Shaping an antibody against a cupin protein

An aspartate on a loop of the target, a cupin domain-containing protein from Acidobacteriota, meets both chains of the starting antibody Fv, VH and VL. Every structure and binding outcome here comes from computation, not experiment.

Target: MSSLPRLYQWDEIALEKVTEMVARKVVVGDREMLAQVYLKQGTLVPLHEHESEQMTYVLQGALRFLVDGEELTVREGEVLRIPGHRAHQVVALEDTFVLGVFSPVRNAVTA

Starting design: VH: EVQLVESGGGLVQPGGSLRLSCAASEFSFSDYRMSWVRQAPGKGLEWVSVIFYDGRTKYADSVKGRFTISRDNSKNTLYLQMNSLRAEDTGVYYCARLYLSELDYWGQGTLVTVSS VL: DIQMTQSPSSLSASVGDRVTITCQASQDIFFNLNWYQQKPGKAPKLLIFDADTLETGVPSRFSASGSGTDFTFTISSLQPEDIATYYCHQGLFYPQTFGQGTRLEIK

Structure prediction before any mutation:
């Protein structure tokens, strides 16, 4: 069952409201996951870290990352790669839409 | 329970050198950043240095160029090589584990005295 | 560098009193403010992280709040075992920095 090909259509995946400021859709494979993430201007994603390597592709808007105490601004059309276990915090500078890629799959289970 | 045990403190003359060790156990040492924090007698806490799990390092300006933090993940041990020691380096040196932005576990400390 | 200004430097209170300590950061540190307790002759111990979250095993009489630059630490009903020096700390930016400490005594 997990070994069979699957076609996913983003517009048919239910939008999950994570907070009042953040919503997402996820597609989970065996070794990676894709997340479409929508962030309202001013959104703070608090400092966190995870095993998974992360690539954040900003499709619209801009994000300010703090990674290991260093500021990096990622704008429309840019991709930031964050190796696993690197602490990072994010502020949305405007309404922002990103494609996040994580490998391995994150264990971000809602409690 | 996470355990951190410092050793290697002692009395040393100004200009001398000393190497501190911190033995870590009961957690996956290689997955964490590790820090040294010091405390002069009767004074507050001062951050000294951090080493990342991949070997990157950062230092307080007061020790930069004189101190070298290192780690041996195969031995679960953190080190601080202290060279060109000064009287103001006197204090208790703590090994601490860094998670996100907090120092969640601390060792008992080892005393370094720099005196003529 | 971020300066952490802690107030008061020392205080004396009776068992059962409400105790409040403040901490100001010279720059916005968001919620990245930690509180440590250090008893005489001992290593510091993390009590509170993320400005308001109690570490496991910390008694509920301890609480904290704040964000940005202004933070508050409270002991709702002081106990004899709370004799210690308390430190605020930010670890978001390097160099990491501590407040100067607040020495708490029981009358």
């Amino acid at each position: 069952m997990s070994s069979l090909p699957r076609l996913y259509q983003w517009d048919e995946i239910a939008l999950e409201k994570v907070t009042e400021m953040v919503a997402r859709k996820v597609v989970v494979g065996d070794r990676e996951m894709l997340a479409q993430v929508y962030l309202k201007q001013g959104t703070l994603v608090p400092l966190h870290e995870h095993e998974s390597e992360q690539m954040t592709y900003v499709l619209q808007g801009a994000l300010r990352f703090l990674v290991d105490g260093e500021e990096l601004t990622v704008r429309e059309g840019e991709v930031l790669r964050i190796p696993g276990h690197r602490a990072h915090q994010v502020v949305a500078l405007e309404d922002t839409f990103v494609l996040g890629v994580f490998s391995p799959v994150r264990n971000a289970v809602t409690a | 329970e996470v355990q951190l045990v410092e050793s290697g403190g002692g009395l040393v003359q100004p200009g001398g050198s000393l190497r501190l060790s911190c033995a870590a156990s009961e957690f996956s040492f290689s997955d964490y950043r590790m820090s040294w924090v010091r405390q002069a007698p009767g004074k507050g806490l001062e951050w000294v240095s951090v080493i990342f799990y991949d070997g990157r390092t950062k230092y307080a300006d007061s020790v930069k160029g004189r101190f070298t933090i290192s780690r041996d993940n195969s031995k679960n041990t953190l080190y601080l090589q202290m060279n060109s020691l000064r009287a103001e380096d006197t204090g208790v040196y703590y090994c601490a584990r860094l998670y996100l932005s907090e120092l969640d576990y601390w060792g008992q400390g080892t005393l370094v005295t720099v005196s003529s | 560098d971020i300066q952490m200004t802690q107030s008061p430097s020392s205080l004396s209170a009776s068992v059962g009193d409400r105790v409040t300590i403040t901490c100001q950061a010279s720059q916005d540190i968001f919620f990245n403010l930690n509180w440590y307790q250090q008893k005489p002759g001992k290593a510091p111990k993390l009590l509170i992280f993320d400005a308001d979250t109690l570490e496991t095993g910390v008694p509920s009489r301890f609480s904290a709040s704040g964000s940005g630059t202004d933070f508050t630490f409270t002991i709702s009903s002081l106990q004899p075992e709370d004799i210690a020096t308390y430190y605020c700390h930010q670890g978001l930016f390097y160099p990491q920095t501590f407040g100067q400490g607040t020495r708490l005594e029981i009358k």

Numbering is sequential along each chain, and residues without a VH or VL label belong to the target. That aspartate, Asp68, pairs with VH Arg56 and touches VH Phe52 and VL Tyr94. Each round mutates the running best, and only improvements carry forward.

1. Is the variant with VH aspartate 54 and VH arginine 56 both changed to glutamine better, worse or the same for binding? Prediction: Worse. VH Asp54 forms a salt bridge with Arg86, as VH Arg56 does with Asp68. Neutral glutamines can form neither, a likely cause, though the variant has no reliable placement on the target.

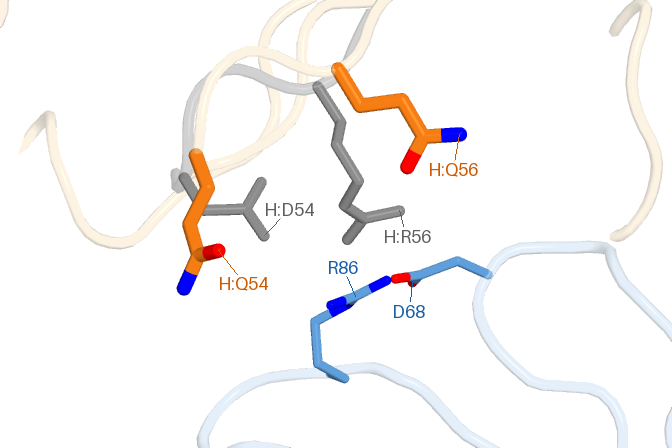
VH aspartate 54 and VH arginine 56 to glutamine beside Asp68 and Arg86, with old side chains gray, new ones orange and target residues blue. Here and below, any dashes link polar atoms that lie close in one sampled model; the text goes by what most predictions agree on, which may be fewer bonds.

2. What does VH leucine 100 to tyrosine do to binding? Prediction: It weakens binding greatly. The leucine nestles against Leu47, His48 and Glu49. The variant's position is uncertain, but a larger, rigid ring may not fit this loop.

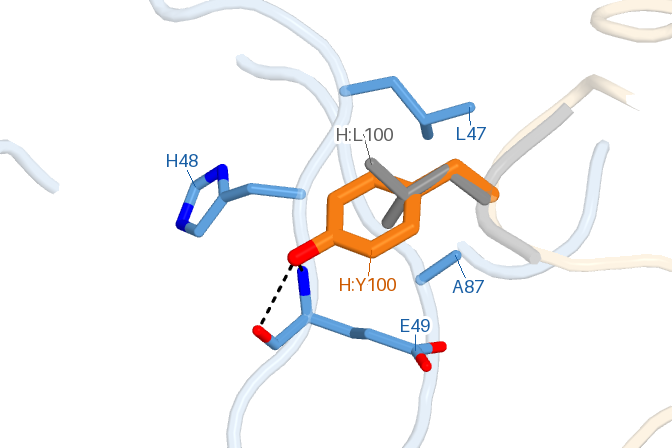
VH leucine 100 to tyrosine, near Leu47, His48 and Glu49.

3. Which word fits binding after VH phenylalanine 52 to tryptophan and VL leucine 92 to lysine: stronger or weaker? Prediction: Much weaker. The phenylalanine rests on Asp68, and the leucine on Leu47 and Leu66. No dependable complex emerges; extra bulk or a charge beside those hydrophobic leucines could be responsible.

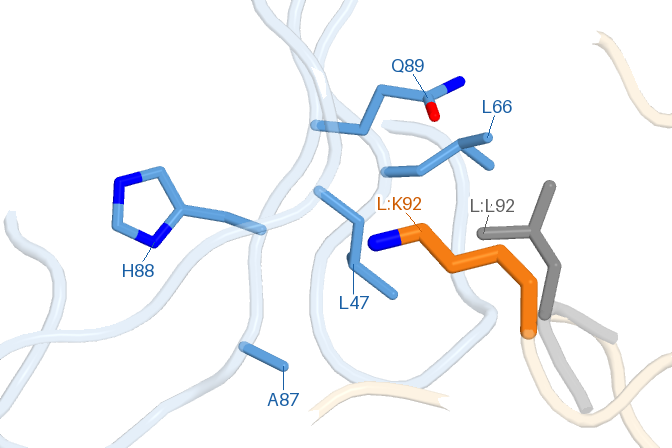
VL leucine 92 to lysine, overlaid on the earlier complex near Leu47 and Leu66.

4. Is affinity lower or higher after VH arginine 33 to asparagine, VH tyrosine 53 to phenylalanine and VL leucine 92 to aspartate? Prediction: Far lower. VH Arg33 only grazes Asp68 and Ala87, while VH Tyr53 hydrogen-bonds to the His85 backbone. Losing its hydroxyl or putting charge beside Leu47 and Leu66 might hurt, but the new contacts are unresolved.

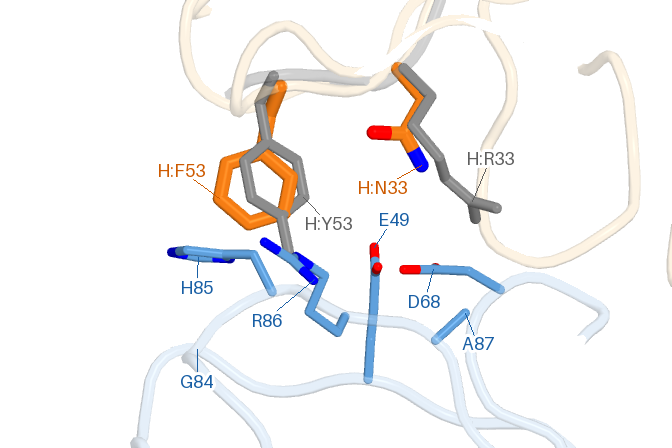
VH tyrosine 53 to phenylalanine and VH arginine 33 to asparagine, overlaid on the earlier complex near Asp68, His85 and Ala87.

5. Is VL leucine 92 to histidine affinity-enhancing, affinity-reducing or neutral? Prediction: Strongly affinity-reducing. The variant finds no clear binding position. In this setting, the polar ring seems a poor substitute for leucine against Leu47 and Leu66.

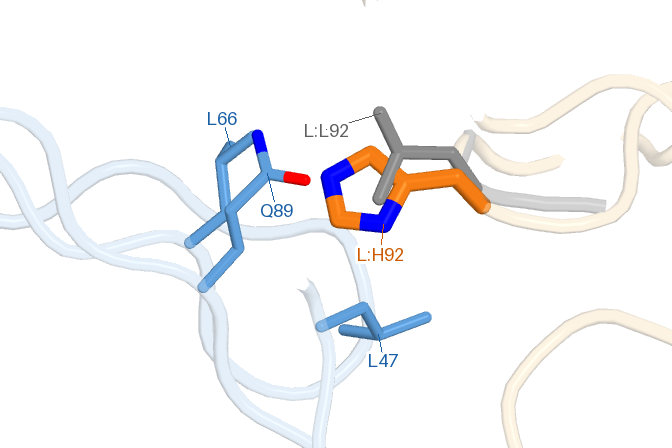
VL leucine 92 to histidine, overlaid on the earlier complex near Leu47, Leu66 and Gln89.

6. Will VL phenylalanine 31 to isoleucine let the antibody engage the target more strongly? Prediction: Yes, more strongly. Contact shifts from Leu44 to Pro46, where a compact, branched hydrophobic side chain may fit more comfortably. This variant becomes the running best.

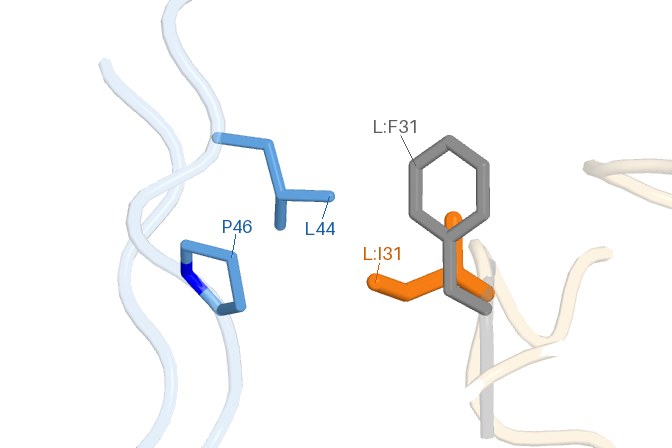
VL phenylalanine 31 to isoleucine, beside Leu44 and Pro46.

7. Is VL glutamate 55 to glutamine better, worse or the same as the running best? Prediction: About the same. Neither side chain holds a target contact. Elsewhere, VH Arg56 comes to rest against Arg86 without evident benefit, and the mutation is dropped.

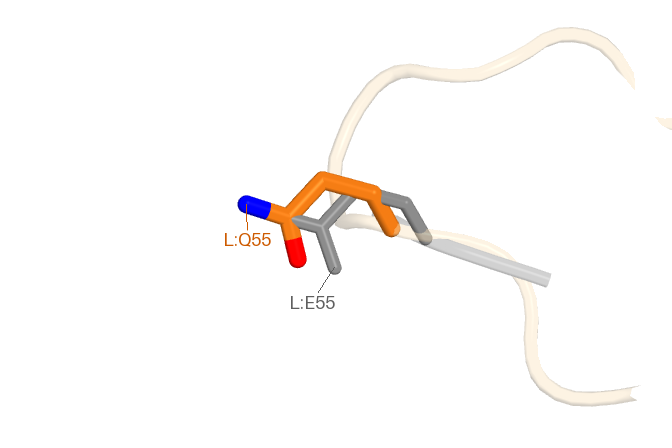
VL glutamate 55 to glutamine, with no target residue close enough to draw.

8. What do VH aspartate 54 to tyrosine and VL asparagine 32 to leucine do to binding? Prediction: They weaken it sharply. Tyrosine cannot keep the salt bridge to Arg86, nor can a leucine side chain hydrogen-bond to Gln89 as the asparagine does. Either loss could matter, and the variant cannot be placed reliably.

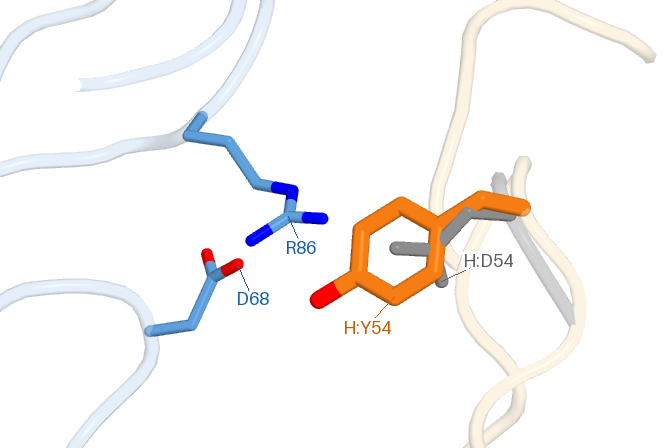
VH aspartate 54 to tyrosine, overlaid on the earlier complex near Asp68 and Arg86.

9. Is binding stronger or weaker with VL tyrosine 94 to arginine? Prediction: Weaker. In the running best, the tyrosine lies against Gly69. Arginine instead hydrogen-bonds to the Asp68 backbone, which apparently does not repay the loss of a flat ring covering this loop.

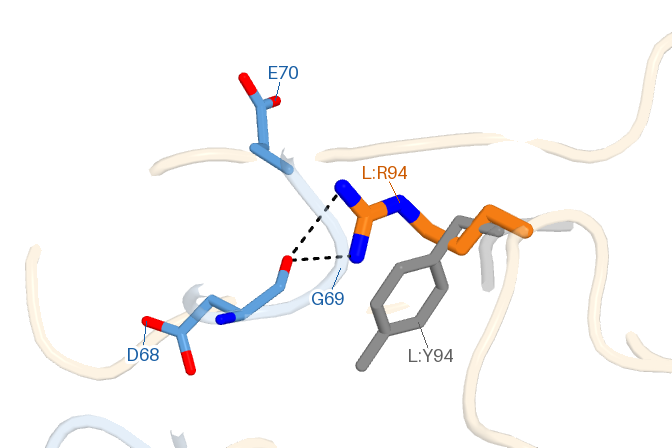
VL tyrosine 94 to arginine, beside Asp68, Gly69 and Glu70.

10. Is affinity lower or higher after VH tyrosine 53 to lysine and VL leucine 92 to histidine? Prediction: Higher. VH Lys53 gives up packing against His85 and Arg86 and a hydrogen bond to the Ala87 backbone, but keeps the His85 backbone bond and adds a salt bridge to Glu49. VL His92 leaves Leu47, retains Leu66 and hydrogen-bonds to Glu71. Meanwhile, VL Phe93 moves from Leu66 to Glu71, VL Ile31 gains Leu44, and VL Tyr94 regains Asp68. Since the histidine alone fares badly in round 5, its effect probably depends on the lysine or on VL Ile31. Both mutations carry forward.

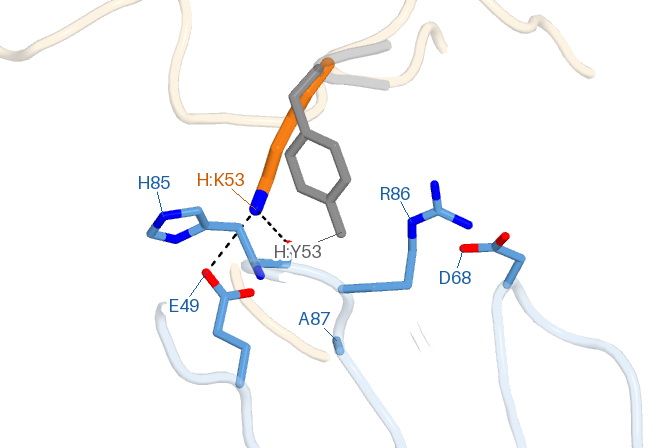
VH tyrosine 53 to lysine, near Glu49, His85 and Arg86.

11. Does VH phenylalanine 52 to histidine count as affinity-enhancing, affinity-reducing or neutral? Prediction: Strongly affinity-reducing. Phenylalanine leans on Asp68, and a smaller, more polar ring may not reproduce that fit. There is no trustworthy structure of the variant to check.

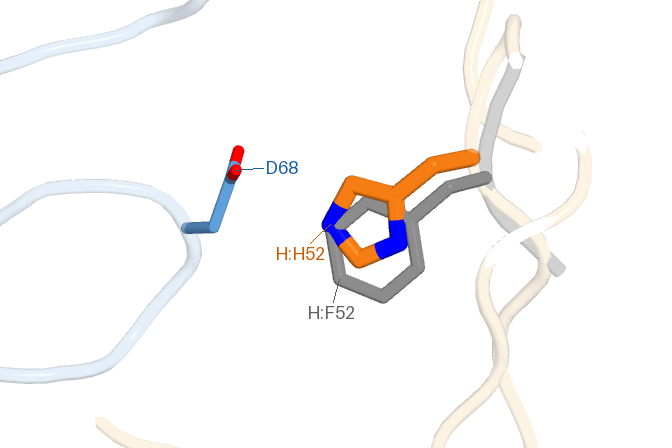
VH phenylalanine 52 to histidine, beside Asp68.

12. Will VL tyrosine 94 to asparagine let the antibody engage more strongly? Prediction: No, far less strongly. Tyrosine covers Asp68 and Gly69, while the variant has no settled position. Together with round 9, this suggests the loop favors a broad aromatic face.

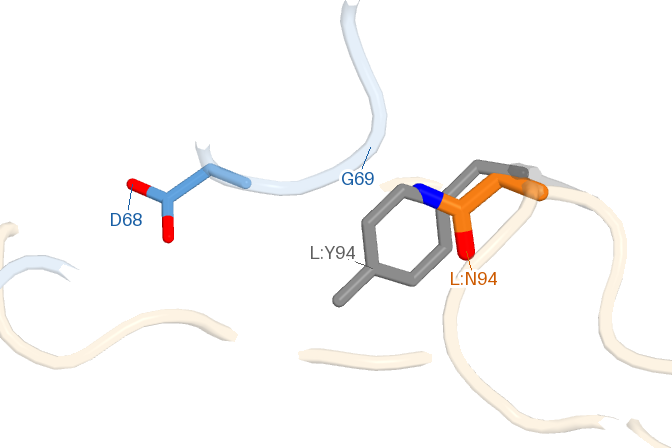
VL tyrosine 94 to asparagine, beside Asp68 and Gly69.

13. Is VH aspartate 54 to asparagine better, worse or the same for binding? Prediction: Far worse. The salt bridge with Arg86 dwindles to a glancing touch. Asparagine is nearly the same size but neutral, so the negative charge is probably what matters.

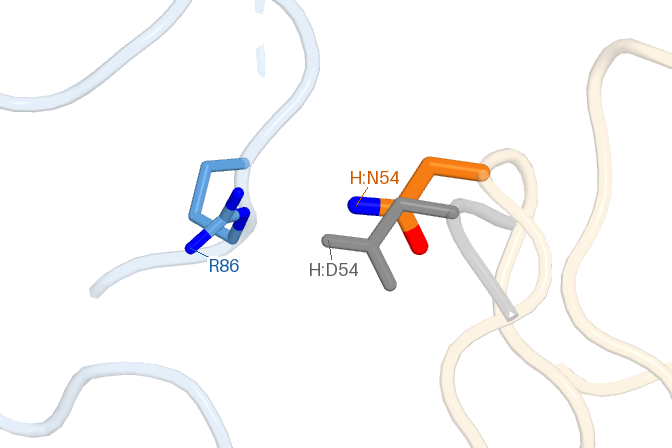
VH aspartate 54 to asparagine, beside Arg86.

14. What does VH phenylalanine 29 to valine do to binding? Prediction: It strengthens binding. Neither residue consistently touches the target, so the contacts do not explain the gain. The valine joins the running best.

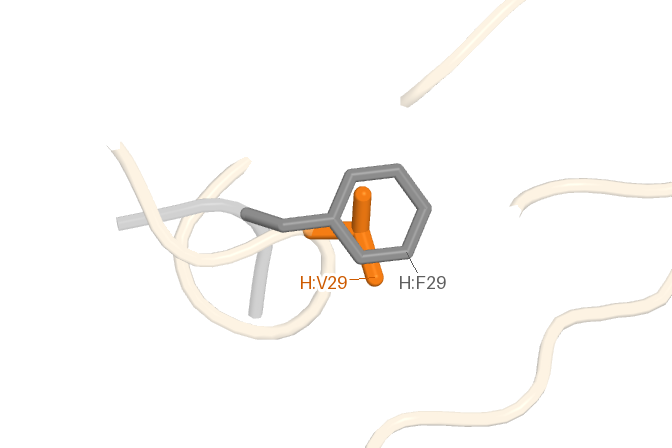
VH phenylalanine 29 to valine, with no target residue close enough to draw.

15. Is binding stronger or weaker with VH aspartate 54 to tyrosine and VL phenylalanine 93 to tryptophan? Prediction: Much weaker. The pair removes the charged partner of Arg86 and enlarges the ring resting on Glu71, leaving no convincing complex. Round 13 suggests the lost charge could suffice, so the tryptophan's own effect is unknown.

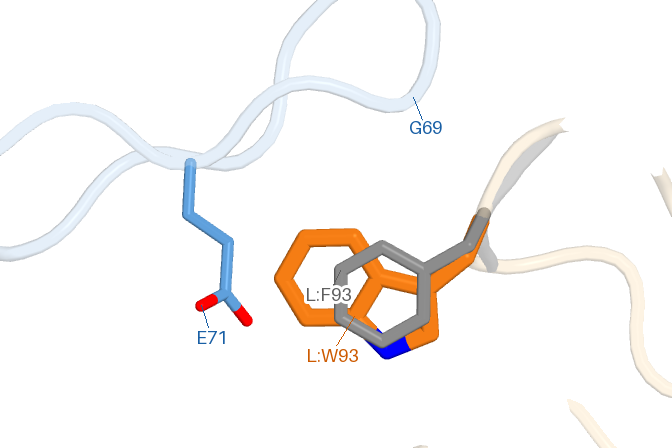
VL phenylalanine 93 to tryptophan, overlaid on the earlier complex near Gly69 and Glu71.

16. Is affinity lower or higher after VH glutamate 102 to arginine, VL phenylalanine 30 to tyrosine and VL threonine 53 to lysine? Prediction: Higher. VL Tyr30 stays against Val91 and trades packing with Leu44 and Gln89 for a hydrogen bond to Arg64. The other positions make no lasting contact before or after, though added positive charge may suit this acid-rich site. No mutation can be credited alone, and all three are kept.

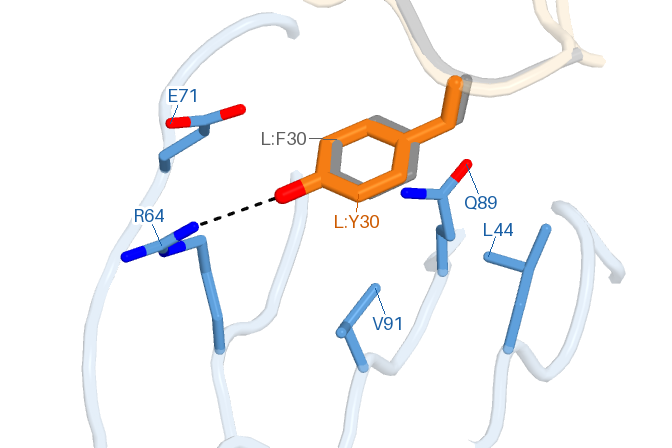
VL phenylalanine 30 to tyrosine, near Leu44, Arg64, Gln89 and Val91.

17. Is the combination of VH arginine 33 to phenylalanine, VH leucine 100 to phenylalanine and VL tyrosine 30 to arginine affinity-enhancing, affinity-reducing or neutral? Prediction: Strongly affinity-reducing. VH Arg33 merely brushes Ala87, and the variant's contacts are uncertain. A ring at VH 100 may crowd Leu47, His48 and Glu49, while VL Arg30 could repel Arg64, the tyrosine's hydrogen-bond partner.

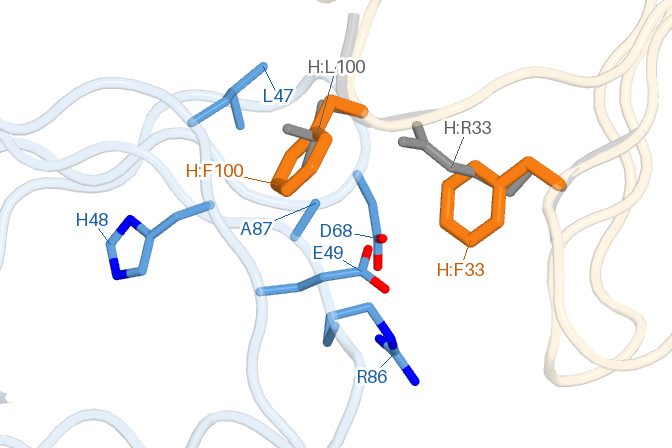
VH leucine 100 and VH arginine 33 to phenylalanine, overlaid on the earlier complex near Leu47, His48, Glu49 and Ala87.

The best design overall comes from round 16 and also carries the mutations of rounds 6, 10 and 14. It is predicted to bind far better than the start, with a confidently modelled interface.

Final design: VH: EVQLVESGGGLVQPGGSLRLSCAASEFSVSDYRMSWVRQAPGKGLEWVSVIFKDGRTKYADSVKGRFTISRDNSKNTLYLQMNSLRAEDTGVYYCARLYLSRLDYWGQGTLVTVSS VL: DIQMTQSPSSLSASVGDRVTITCQASQDIYINLNWYQQKPGKAPKLLIFDADKLETGVPSRFSASGSGTDFTFTISSLQPEDIATYYCHQGHFYPQTFGQGTRLEIK

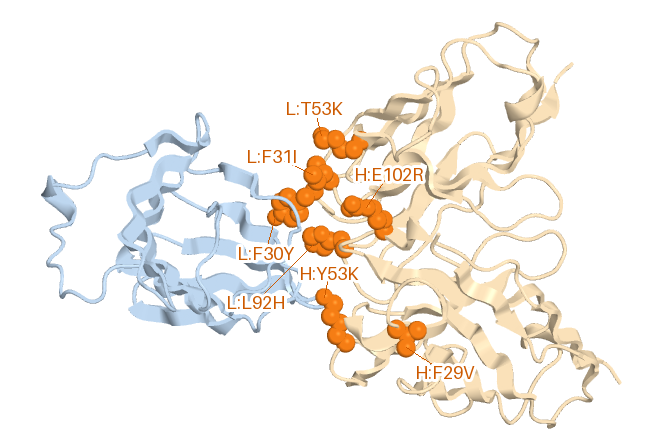
The final complex, with the target pale blue, the antibody pale orange and side chains that differ from the start as orange spheres.

What does this target want from a binder? The predictions favor matched charges, most clearly VH Asp54 opposite Arg86, alongside VH Lys53, VH Arg56 and VH Lys58 opposite Glu49, Asp68 and Glu70. They favor aromatic VH Phe52 and VL Tyr94 around Asp68, aliphatic VH Leu100 against Leu47 through Glu49, and branched VL Ile31 against Leu44 and Pro46. Hydrogen bonds from VL Tyr30, VL Asn32 and VL His92 reach Arg64, Gln89 and Glu71, although the histidine is favored only in combination. Away from the contacts, valine is preferred to phenylalanine at VH 29. The predictions argue against neutralizing VH 54, placing a bulky ring at VH 100, or exchanging VH Phe52 or VL Tyr94 for more polar side chains.